Scientist: The target is a Ser-Thr-rich glycosyl-phosphatidyl-inositol-anchored membrane family-domain-containing protein from Gigasporaceae, possibly just one domain of it: MKYLNFIIIILASINHILADECNGWRITSPIAEGLVWTAGQYYDVSWEPGNSQVETVDIVDLYTDNNELTATQWNGPISVKTLTTGNFQLQVSSTGIYYLNVTATTSSGGKCSLNSVSFTIITESPGPSSSDTSMSPAPTSSSVPTSSPTPEDP

The starting nanobody, numbered sequentially along its chain, is: QVQLQESGGGLVQAGGSLRLSCAVSGSSFILKTTDWYRQAPGKQRELVASLFYSGPTNYADSVKGRFTITRDNAKNTVYLQMNSLKPEDTAVYYCHAFANYYSPKALTENYWGQGTQVTVSS

Colleague: All the structures and binding outcomes here are predicted rather than measured.

Scientist: What does D35L in the nanobody's CDR1 do?

Colleague: Computed binding goes down sharply. D35 only grazes the target's K111, and the leucine mutant has no reliable pose. A negative charge near that lysine may matter despite the slight contact.

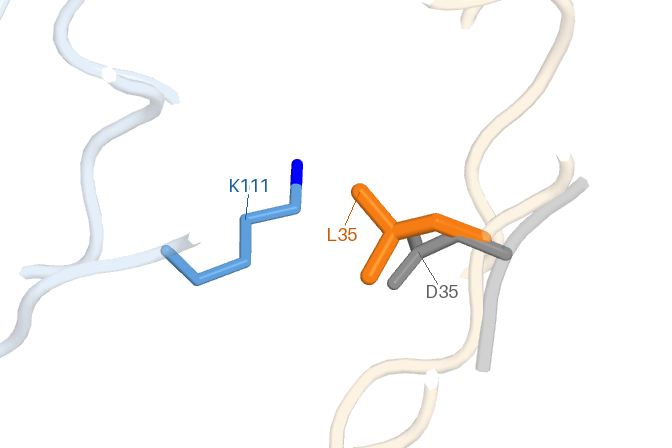
D35L overlaid on the earlier pose near target K111, with the old side chain gray, the new one orange and the target blue. These views use one predicted model apiece and draw its polar contacts as dashes; only those that persist from model to model count as bonds in the text.

Scientist: And S50W, in CDR2?

Colleague: It ranks lower. The serine hydrogen-bonds to target K111, whereas the mutant cannot be placed with confidence. Tryptophan removes the hydroxyl and may be too bulky here.

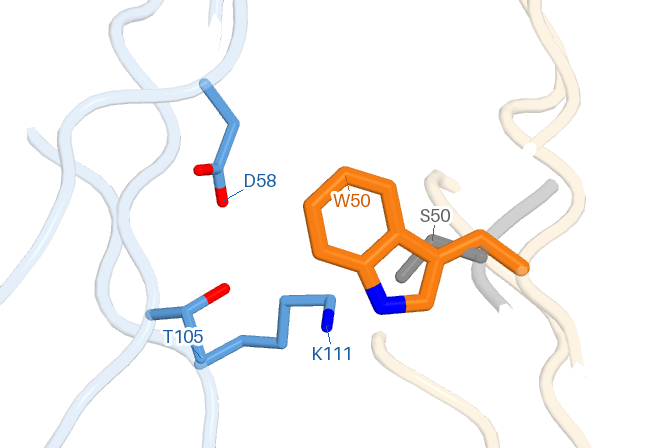
S50W with target D58, T105 and K111.

Scientist: What about F52K, in the same loop?

Colleague: Predicted affinity falls steeply. F52 rests against the target's strand residues D58 and I59, and with lysine the binding mode is uncertain. A flexible, charged chain probably replaces the ring's flat surface poorly.

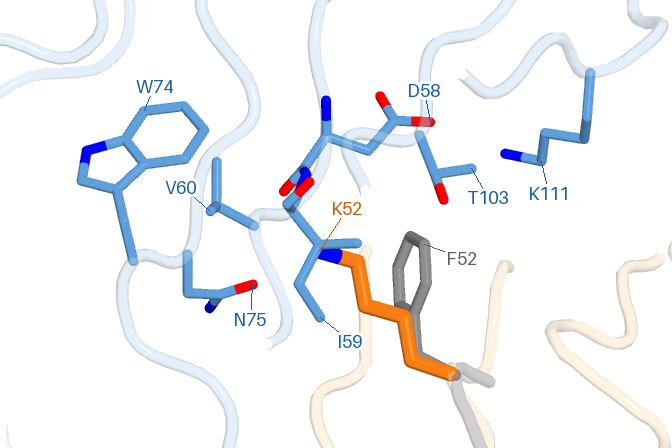
F52K overlaid on the earlier pose, near target D58, I59, T103 and K111.

Scientist: How does T33S in CDR1 fare?

Colleague: It is predicted to boost binding greatly and becomes the baseline. Threonine brushes target T103 and K111, and serine only K111. New hydrogen bonds appear in CDR3, from nanobody S103 to target N67 and from nanobody T108 to target S113. Losing a methyl group may let the nanobody settle better, though the local contacts don't explain the gain.

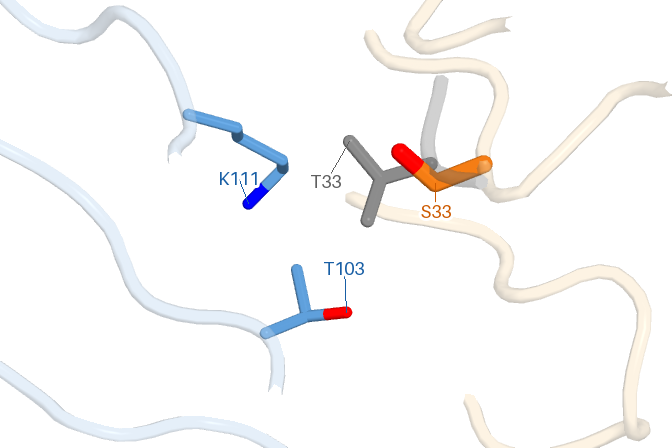
T33S beside target T103 and K111.

Scientist: What if that serine becomes glutamate, S33E?

Colleague: That mutant ranks far lower. Serine's light contact with target K111 gives way to an unresolved pose. Glutamate could in principle pair with the lysine, but there may be no room for it.

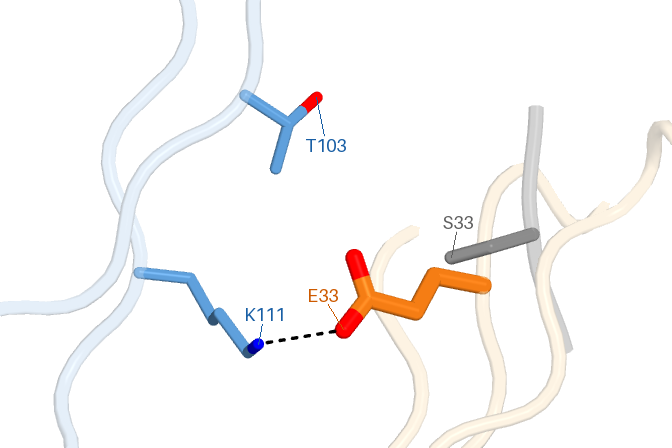
S33E beside target T103 and K111.

Scientist: And S33Y?

Colleague: Computed binding drops heavily, and again no trustworthy pose emerges. Threonine, glutamate and tyrosine all trail serine, which suggests a tight space beside target K111.

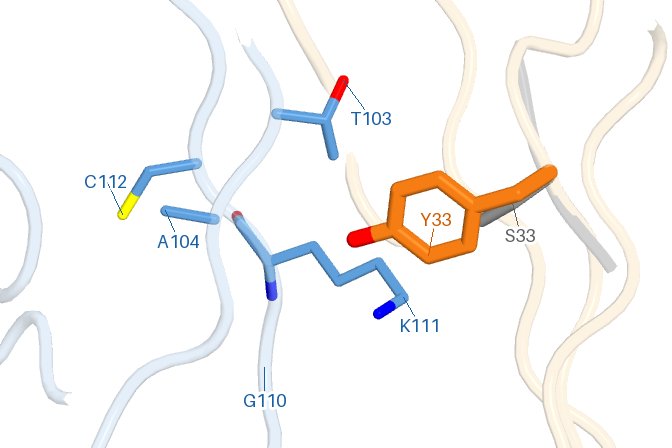
S33Y overlaid on the earlier pose, near target T103, G110, K111 and C112.

Scientist: Back in CDR2, what happens with F52M?

Colleague: It is predicted to destabilize the complex severely. The baseline's F52 lies against target D58, I59 and T103, while the methionine mutant finds no convincing fit. Since methionine and lysine both fare badly, the ring's shape seems to matter beyond hydrophobicity.

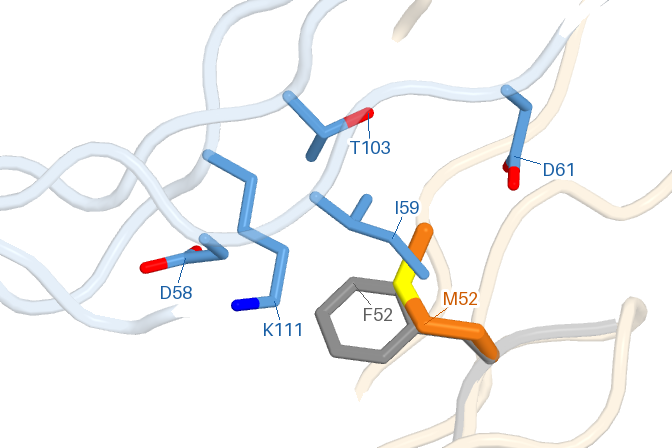
F52M overlaid on the earlier pose, near target D58, I59, T103 and K111.

Scientist: How about F98Y, S103F and P104S together in CDR3?

Colleague: Predicted affinity falls a long way. Y98 keeps phenylalanine's packing on target T103, K111, C112 and S113, and adds hydrogen bonding to S113. But position 103 loses its hydrogen bond to target N67, and 104 no longer sits against Y63 and N67. Nanobody K105 also leaves target Y99, and nanobody T108 loses its bond to S113. The loop's grip appears to loosen, but no single mutation can be blamed.

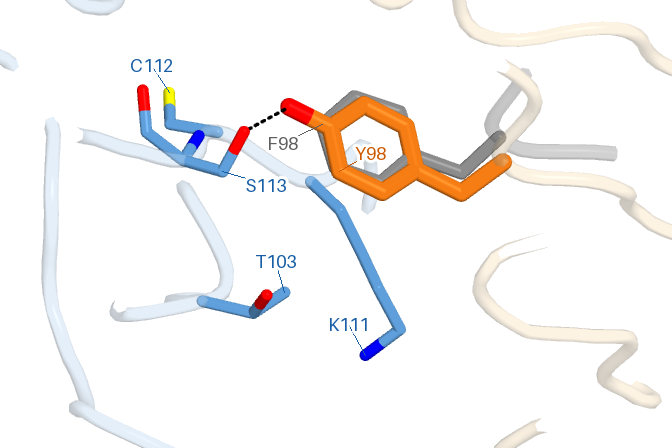
F98Y with target T103, K111, C112 and S113.

Scientist: What does S103A do alone?

Colleague: It is predicted to diminish binding greatly. Alanine lacks the hydroxyl and merely skims target N67, where serine makes a hydrogen bond. Nanobody N110 also stops packing against target G110, so the serine may help position the loop.

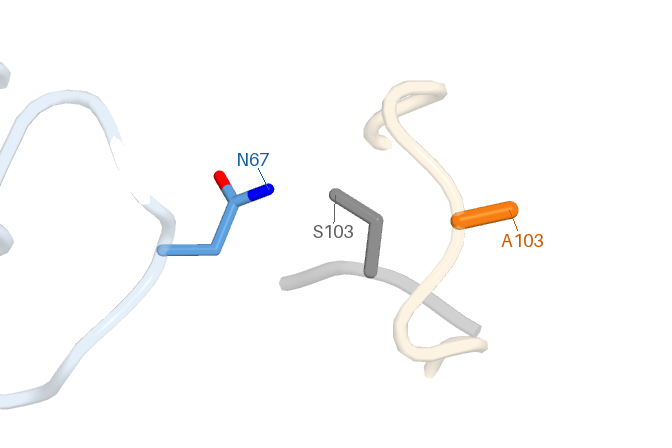
S103A beside target N67.

Scientist: And D35W, in CDR1?

Colleague: It ranks far below the baseline. Aspartate sits just within reach of target K111, and with tryptophan the placement is unclear. Lost charge and added bulk are both plausible causes.

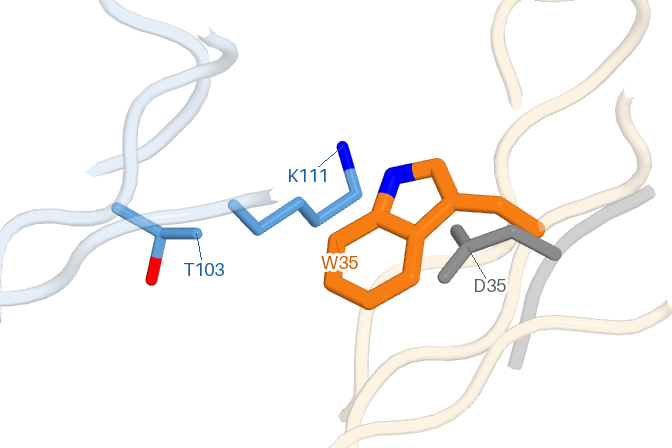
D35W overlaid on the earlier pose, near target T103 and K111.

Scientist: What about D35R?

Colleague: Computed binding goes far down, with no dependable pose. Arginine would bring a positive charge toward target K111. Leucine, tryptophan and arginine all remove a small acidic group, which is probably what this spot needs.

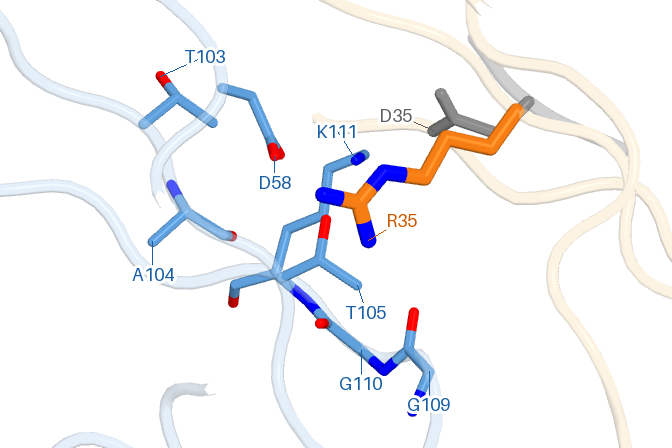
D35R overlaid on the earlier pose, near target D58, T103, T105 and K111.

Scientist: How does K105R in CDR3 compare?

Colleague: Predicted affinity rises, and it joins T33S in the baseline. The lysine packs against target Y99, with its backbone hydrogen-bonded to N115. Arginine keeps Y99, forms a salt bridge with D65, hydrogen-bonds to N67 and S118, and leans on N67. Its broad guanidinium group likely suits these polar loop residues by reaching several at once.

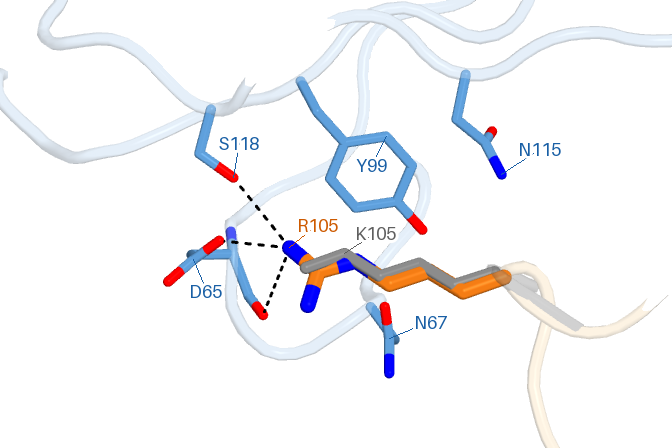
K105R with target D65, N67, Y99, N115 and S118.

Scientist: And N58R, in CDR2?

Colleague: Computed binding is essentially unchanged, so the baseline stays. Asparagine lightly touches target D58, N75, G76 and P77. Arginine hydrogen-bonds to N75 and the backbones of D58 and G76, and lies against P77, while nanobody R105 stops packing on target N67. More contacts need not mean a better prediction.

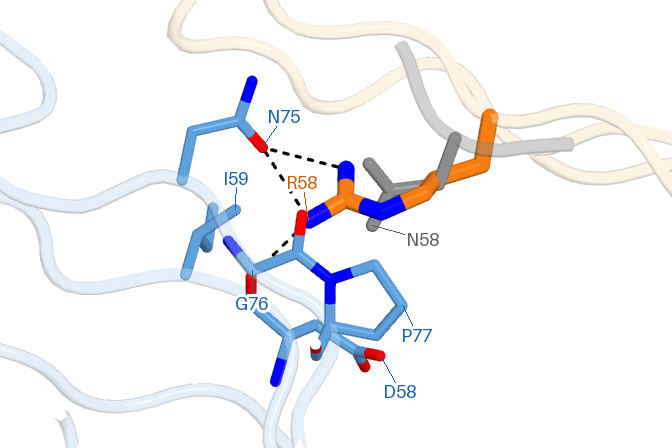
N58R with target D58, I59, N75, G76 and P77.

Scientist: What about P56R in CDR2, with S103N and P104S in CDR3?

Colleague: The combination is predicted to destabilize the complex strongly, and the pose shifts. R56 trades proline's packing on target I59, T72 and N75 for contacts with D58, G76 and P77, including a salt bridge to D58. Position 103, by now only grazing target N67, bonds to it through the backbone, but 104 loses its packing on Y63 and N67.

Nanobody K32 and D35 gain salt bridges to target D61 and K111, respectively. Meanwhile, nanobody S54 lets go of target D61 and L69, and framework R45 releases target S108. The prolines may hold the loops in shape, though neither is changed alone.

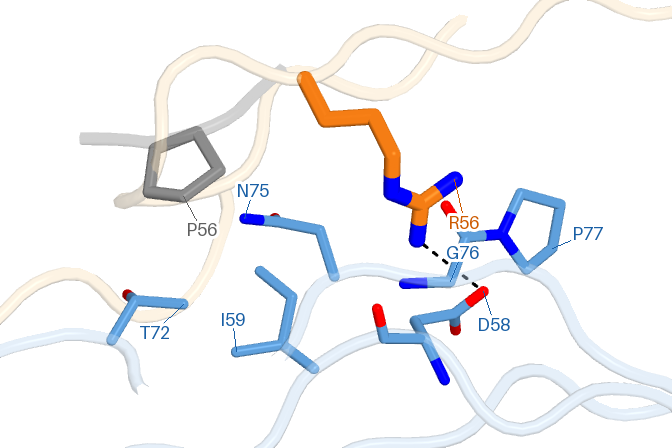
P56R with target D58, I59, T72, N75, G76 and P77.

Scientist: And N58R combined with Y102R and A106G in CDR3?

Colleague: This mutant ranks higher, and all three mutations enter the baseline. In place of asparagine's faint contacts, R58 forms a salt bridge and a backbone hydrogen bond with target D58, bonds to N75, and packs on D58 and P77. Nanobody F52 gains contact with target K111, while nanobody Y53 leaves target L69 and R105 leaves target N67.

Positions 102 and 106 make no lasting target contact before or after. Since N58R alone is neutral, one or both probably contribute indirectly, but the contacts don't show how.

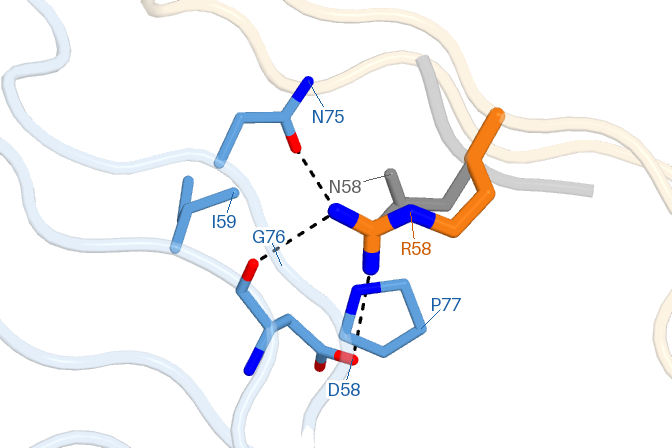
N58R in the combined mutant, with target D58, I59, N75, G76 and P77.

Scientist: What does R105Y do in CDR3?

Colleague: It is predicted to diminish binding drastically. Tyrosine keeps none of arginine's contacts with target D65, Y99 and S118, and nanobody P104 comes away from target Y63 and N67. A long, positive side chain seems to anchor this part of the loop.

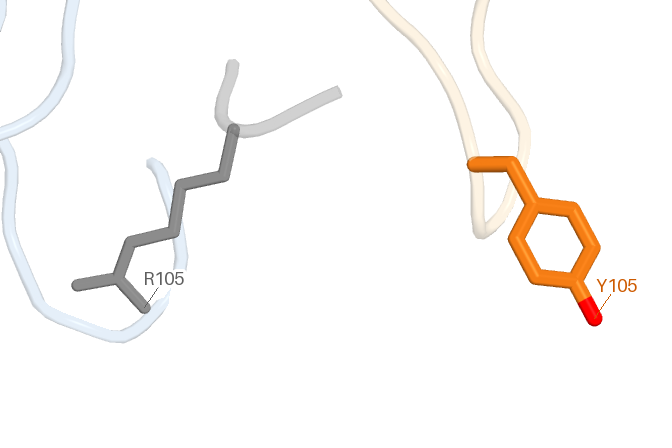
R105Y with the earlier nanobody overlaid on the new pose, and no target residue near enough to draw.

Scientist: Which design is best overall?

Colleague: The one carrying T33S, N58R, Y102R, K105R and A106G. It ranks far above the start, with a confidently predicted interface: QVQLQESGGGLVQAGGSLRLSCAVSGSSFILKSTDWYRQAPGKQRELVASLFYSGPTRYADSVKGRFTITRDNAKNTVYLQMNSLKPEDTAVYYCHAFANYRSPRGLTENYWGQGTQVTVSS

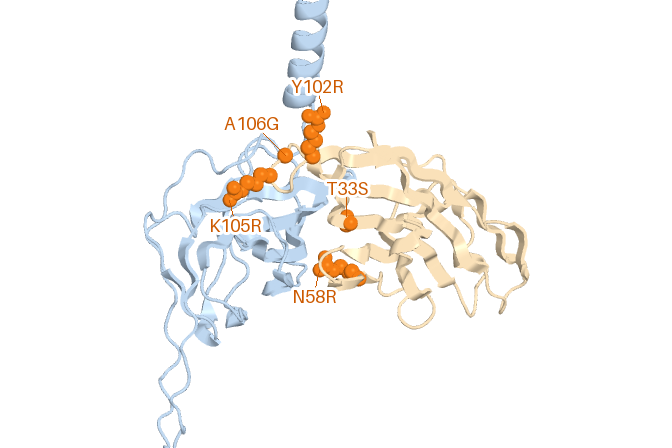
The final complex, with the target pale blue, the nanobody pale orange and the mutated side chains as orange spheres.

Scientist: So what does this target want from a binder?

Colleague: The predictions favor small side chains around target K111: serine at nanobody positions 33 and 50, and aspartate at 35. They favor phenylalanine at 52 against target D58 and I59, and arginine at 105 toward target D65, Y99 and S118. Serine is preferred to alanine at 103, and arginine at 58 helps only alongside the changes at 102 and 106.

The modelled interface also rests on nanobody F98 along the target's K111–S113 strand, prolines at 56 and 104, and hydrogen bonds from nanobody K32, S54 and N110. Framework Y37 and W112 meet target G109, though these supporting positions are not tested individually.

Avoid crowding target K111, removing the acid at 35, swapping the ring at 52 for a flexible chain, or giving up the positive charge at 105.